The target is a THUMP domain-containing protein from Vairimorpha.

Target sequence: MKGGFFVSCKKGKEKKAFLELQTILNSFISNSELQKDYCTFNVAEEIEDELKNLRTSYFSIHFTYKSLLYVSNSSTFLSSKLFRMLKERHVLLEYVHRIFPLDHYFTYNAEYIKKLISNIDKSLTFKIEYKETFAVKNSKKEVFKTITGTLQGMKVDLKNPHYLILVQVLKNDLGITILENFTDSFNFSRNLN

Starting nanobody, numbered sequentially along its chain: QVQLVESGGGSVQAGGSLRLSCAASGRTLKFYAMAWFRQAPGKERENVAVIDKDDGRTYYAESVKGRFTISRDNAKNTVYLQMNSLKPEDTAVYYCAADRLADLNARHPLQWLYWGQGTQVTVSS

Structure prediction before any mutation:
């Protein structure tokens, strides 16, 4: 299952937020420009017109609701890797507020969750970072039961975990990513940090 | 944190051999795919070889196929690059890389989370 990004943005600016995010992510994928500084962005109107037609699009809007959107990622690069590049380049954005990378996105299935988190070093520590939107009853309880049952005996560290297990629930769907040694924030807003 | 330290670089004449080692500390490598990359002056970093975490399957860049061999020893927490029949165009800084999710198709540096600091290989004519 392909992943993506769960994005919060400036109210009423969902399309502009998508376009500014897509622009910088596409620049990472073009390869030769991975070392460029992307601290500022151009207005999306020019890019919107050029990209509308016939080019392979790696990113599309899967879901929007008010100031929230889910951006699907069809590229060959994991969303968490693109997310780390955003942090390494100190990217700040005009319309996007927070970005949560999701390497895997699927209709809730406990066996998929178990599979995705089983390939980690259980001698290390973890933390679950959980958020939900329009979730069905008991989604959090069921997700935590599945994760903690799979990782039975593994030590929790709420301050400095080695594995940050990021979970985002949207209705009956679940996105999941494991971030290793991540201590930064999910904020990308150029305004007010 | 995974710390990767490369060693075994140096100067050698064309046709010679070198064996690079990459030792990991802080983590067991058995959960990680491993790769070697290289970067020549003025060029982009390029993949040389990849080895899978599970069954030791390998990939080699065409320019080194048949001359270089990647291997791993999980008990010693080390990955190796045996480089034979060296050519002047093999001159570069060689980097070890590790990633929990990379596979044999992971040829781009962006697909790799952990990196060593590099070791210089110089091949003179």

Every structure and every effect on binding described here is a computed prediction, not a measurement.

## Design 1

Following Y to N at position 32, R to S at 100 and Y to F at 114, the target is predicted to be bound far worse than by the starting nanobody. Originally, binder Y32 and Y114 hydrogen-bond to target E180, while binder R100 forms a salt bridge with it. The variant has no reliable placement, perhaps because this carboxylate loses its polar partners together.

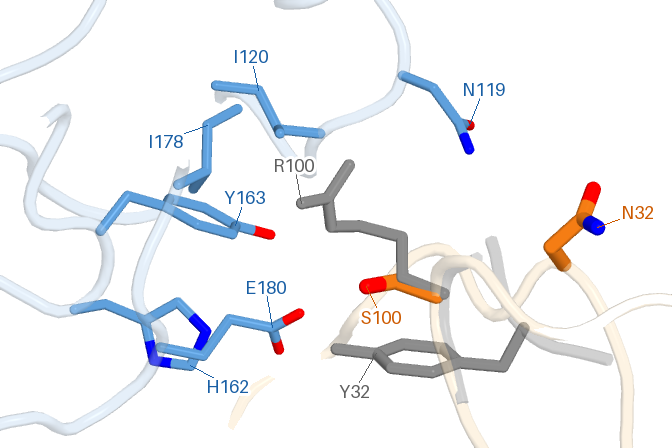
R to S at 100 and Y to N at 32, overlaid on the earlier pose near target I120 and E180, with old side chains gray, new ones orange and target residues blue. Only one of the repeated predictions is pictured each time, with dashes for its possible hydrogen bonds; some don't hold up in repeat predictions, and the text doesn't count them.

## Design 2

Per the model, changing F to E at position 31, R to F at 100 and L to R at 113 probably lowers affinity sharply. Binder F31 originally lies against target N119, I120 and D121, and binder L113 against target R84 and E180. No dependable complex emerges. Placing charges at these packing positions may be costly, as may losing the salt bridge of binder R100.

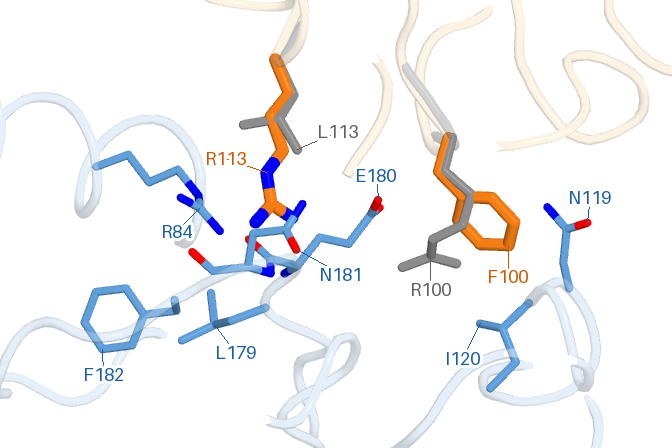
R to F at 100 and L to R at 113, overlaid near target R84, I120 and E180.

## Design 3

With F to H at position 31 and Y to F at 32, computed binding strength seems far lower than for the running best. Both positions stay aromatic, yet the binding geometry becomes uncertain. Histidine offers target I120 a more polar ring, and phenylalanine lacks the hydroxyl that bonds to target E180; either could be responsible.

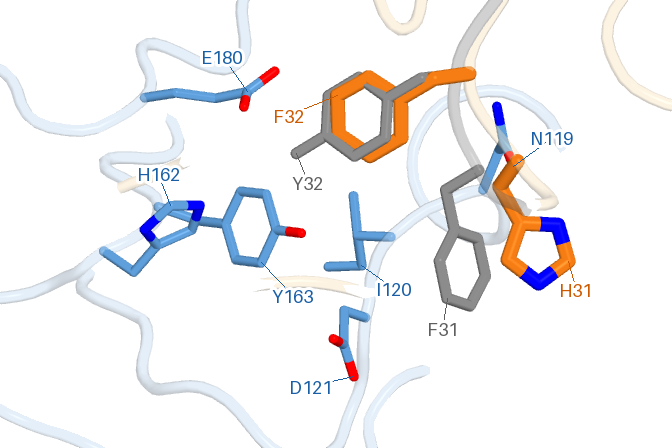
F to H at 31 and Y to F at 32, overlaid near target I120 and E180.

## Design 4

Changing Q to E at position 111 leaves the modelled hold on the target about as it was. Both side chains rest against target F77, suggesting that their similar shape matters more here than their charge. The starting nanobody remains the running best.

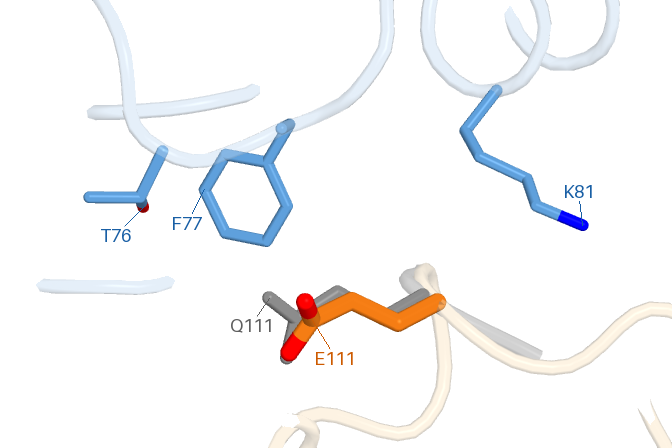
Q to E at 111, beside target T76, F77 and K81.

## Design 5

Following Y to D at position 32, L to W at 110 and Y to T at 114, the target is expected to be bound far worse. The variant cannot be placed with confidence. Aspartate would replace a hydrogen bond to target E180 with a like charge, and tryptophan may crowd the site where binder L110 meets target F77 and M85, but neither effect is isolated.

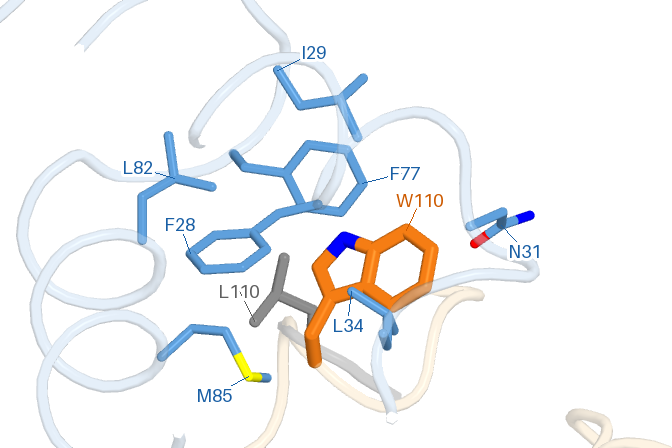
L to W at 110, overlaid near target F77, L82 and M85.

## Design 6

Per the model, L to T at position 101 probably boosts affinity. This CDR3 residue touches target L78 before and after. Elsewhere, binder R27 gains a salt bridge to target E180 and binder R100 gains packing against it, while binder F31 loses contact with target N119. The smaller side chain may let the loops settle differently. The change is carried forward.

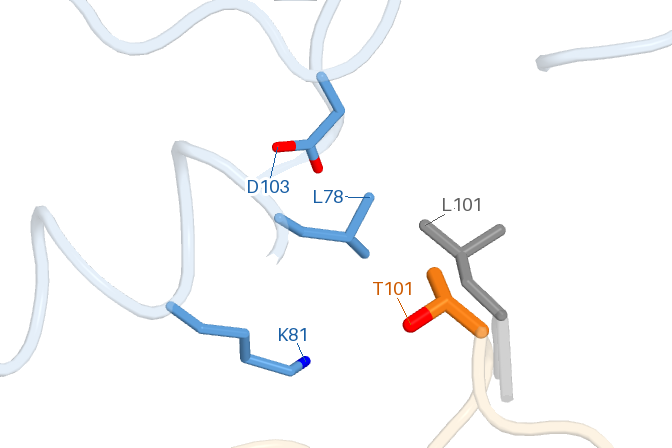
L to T at 101, beside target L78, K81 and D103.

## Design 7

With K to S at position 53, predicted binding strength seems lower than for the running best. Binder K53, in CDR2, lies against target N119, which the short serine scarcely reaches. Binder F31 regains its contact with that asparagine, apparently without making up for the loss.

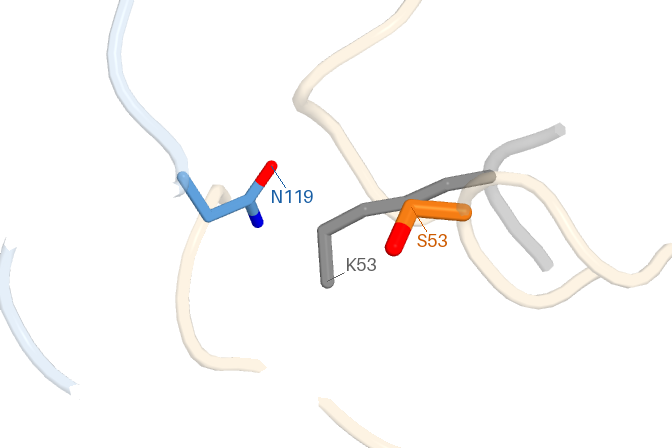
K to S at 53, beside target N119.

## Design 8

Changing T to N at position 28 and L to F at 110 leaves the computed hold tighter. Binder residue 28 only grazes target D121 in either form. Binder F110 keeps the leucine's contacts with target F77 and M85 and adds target K81, to which binder Q111 gains a backbone hydrogen bond. Binder F31 recovers target N119, although binder R27 loses its salt bridge. A broader ring fitting this largely hydrophobic patch is a plausible explanation, but the changes are not separated. Both enter the running best.

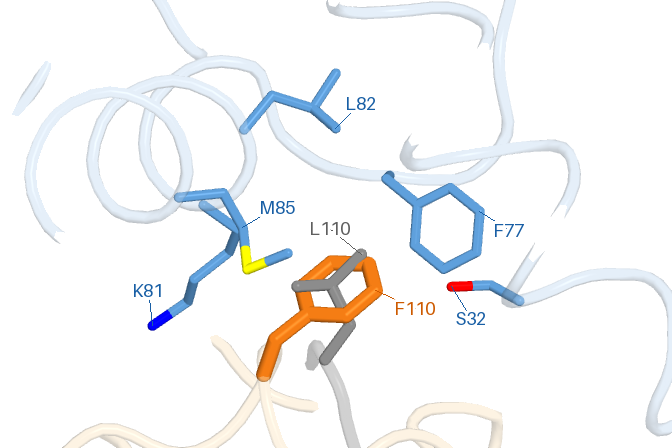
L to F at 110, beside target F77, K81 and M85.

## Design 9

Following F to Y at position 110, the target is predicted to be bound worse than by the running best. Tyrosine retains target M85 but loses packing against target F77 and K81. The added hydroxyl seems to suit this patch poorly, and a new hydrogen bond from binder T101 to target K81 does not compensate.

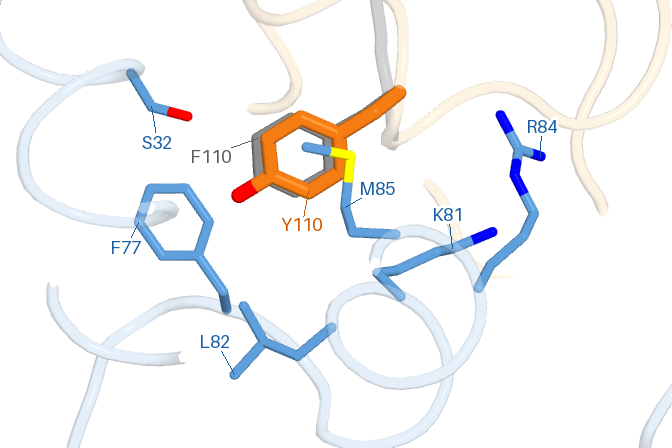
F to Y at 110, beside target F77, K81 and M85.

## Design 10

Per the model, changing R to I at position 27, F to H at 31 and R to T at 100 probably lowers affinity greatly. In the running best, binder R27 lies along target L124 and H162, hydrogen-bonding to the latter, and binder R100 spans target I120, I178 and E180. The variant finds no convincing position, possibly because short, branched residues supply neither arginine's reach nor its charge.

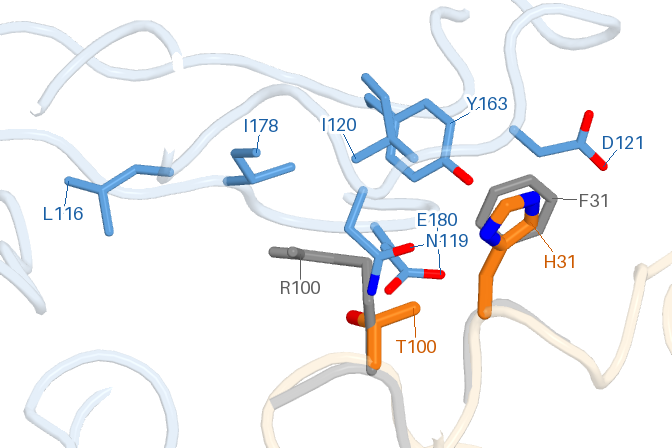
R to T at 100 and F to H at 31, overlaid near target I120, I178 and E180.

## Design 11

With K to S at position 30, D to G at 55 and Y to F at 114, modelled binding strength seems higher than for the running best. Binder positions 30 and 55 make no lasting target contact. Binder F114 packs against target E180 and N181, where tyrosine made hydrogen bonds. The salt bridge to target E180 passes from binder R100 to binder R27, and binder Y32 gains packing on that glutamate. This rearrangement may help, though no single change can be credited. All three are kept.

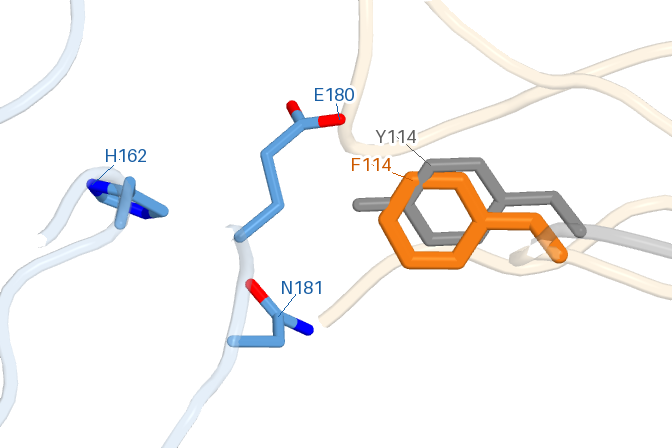
Y to F at 114, beside target H162, E180 and N181.

## Design 12

Changing Y to W at position 32, T to V at 101 and F to Y at 114 leaves the predicted hold far looser. No trustworthy pose results. Earlier running bests tolerate tyrosine at 114, and valine resembles threonine in size beside target L78. Suspicion therefore falls, without proof, on the bulky tryptophan, which removes the hydroxyl bonded to target E180.

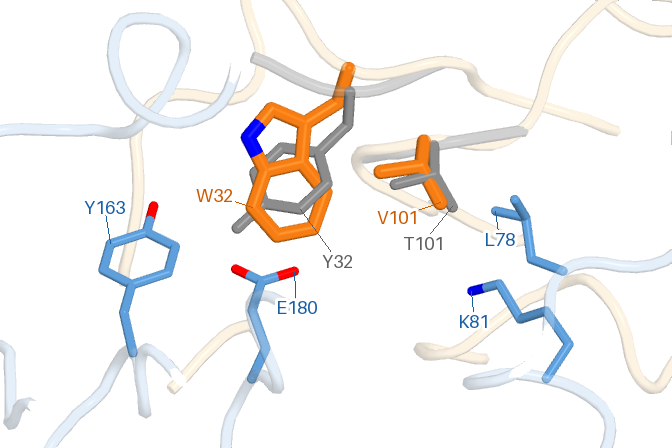
T to V at 101 and Y to W at 32, overlaid near target L78 and E180.

## Design 13

Following R to K at position 27, the target is expected to be bound far worse. Binder R27 rests on target L124 and H162, forms a salt bridge with target E180 and hydrogen-bonds to target N181. Lysine merely brushes the histidine, and binder L113 also loses contact with the glutamate. Since charge is conserved, the site appears to need arginine's reach and its flat, hydrogen-bonding guanidinium group.

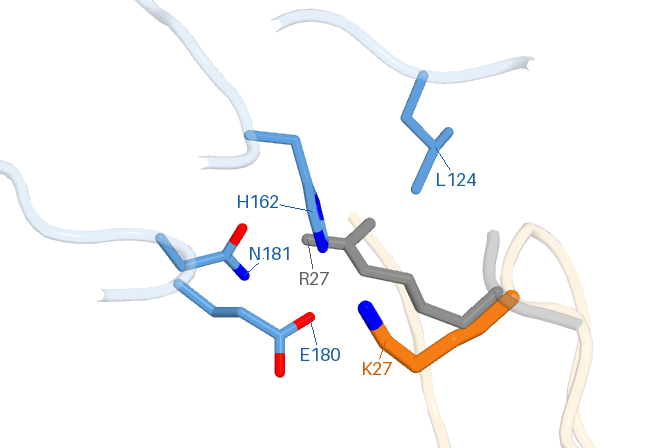
R to K at 27, beside target L124, H162, E180 and N181.

## Design 14

Per the model, changing R to K at position 27, R to G at 100 and F to L at 114 probably lowers affinity steeply. The resulting contacts are uncertain. The lysine is already damaging alone, so the cost of removing the side chain that covers target I120 and I178, or the ring beside target N181, cannot be judged.

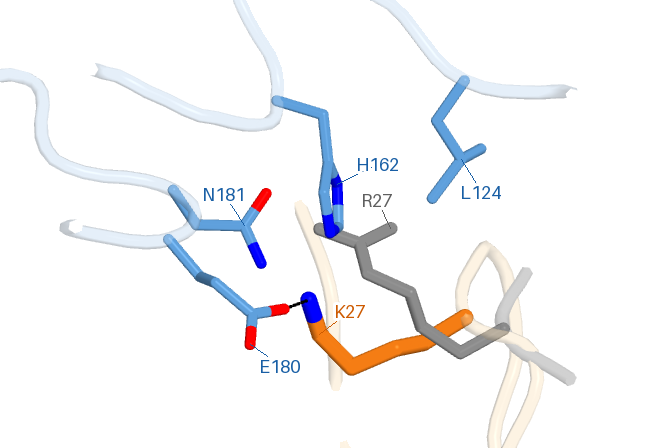
R to K at 27, with target L124, H162, E180 and N181.

## Design 15

With N to D at position 28 and F to L at 31, computed binding strength seems far lower than for the running best. The model settles on no firm arrangement. Aspartate may repel nearby target D121, and leucine may cover the target loop from N119 to D121 less well than a flat ring.

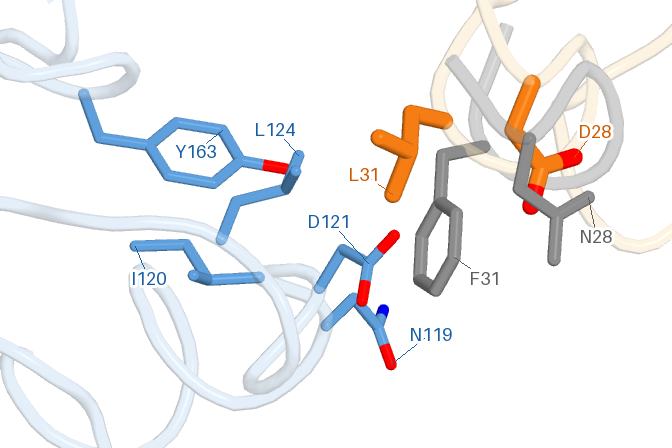
F to L at 31 and N to D at 28, beside target N119, I120 and D121.

## Design 16

Changing F to K at position 31 and R to V at 100 leaves the modelled hold far looser. Both original side chains lean on target I120, and the variant lacks a reliable pose. A flexible, charged lysine and a short valine probably cannot reproduce that packing.

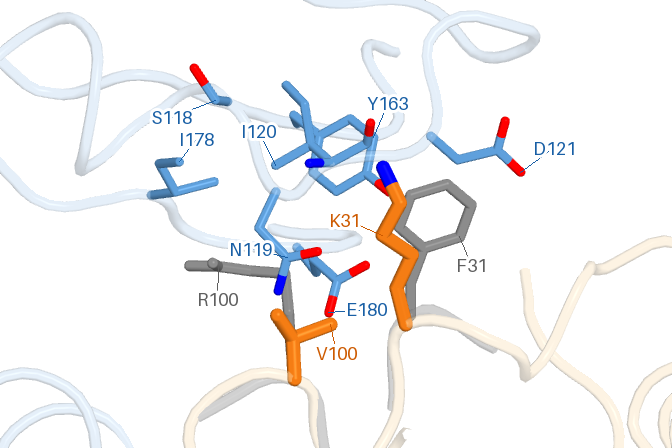
R to V at 100 and F to K at 31, overlaid near target I120 and I178.

## The final design

Design 11 is the best overall, with a confidently modelled interface and predicted binding far better than at the start. It carries binder N28, S30, G55, T101, F110 and F114.

Final sequence: QVQLVESGGGSVQAGGSLRLSCAASGRNLSFYAMAWFRQAPGKERENVAVIDKDGGRTYYAESVKGRFTISRDNAKNTVYLQMNSLKPEDTAVYYCAADRTADLNARHPFQWLFWGQGTQVTVSS

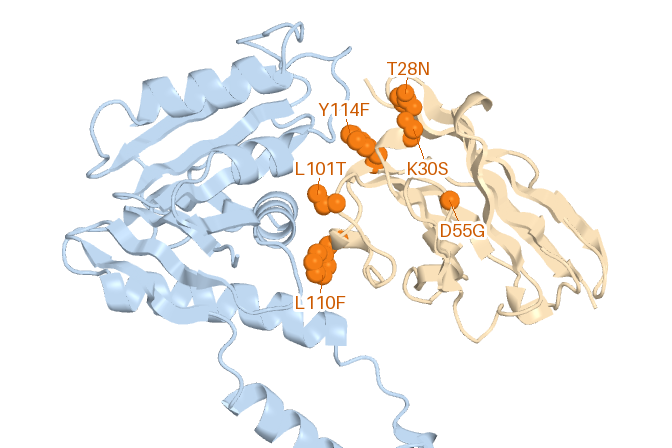
The final complex, with the target pale blue, the binder pale orange and side chains that differ from the start as orange spheres.

The predictions favor a binder that surrounds target E180 with both polar bonds and packing: arginine at position 27, tyrosine at 32, leucine at 113 and a ring at 114 that needs no hydroxyl. Against target F77, K81 and M85 they favor phenylalanine at 110, with binder D99 forming a salt bridge to that lysine. Threonine is preferred to leucine at binder position 101 and lysine to serine at 53, while 111 accepts glutamine or glutamate.

The predictions also favor keeping binder F31 and R100 against target I120. Every design that replaces either of them, or binder Y32, fares far worse, although always alongside other changes. The clearest things to avoid are lysine at 27 and tyrosine at 110, seemingly conservative changes that each weaken predicted binding on their own.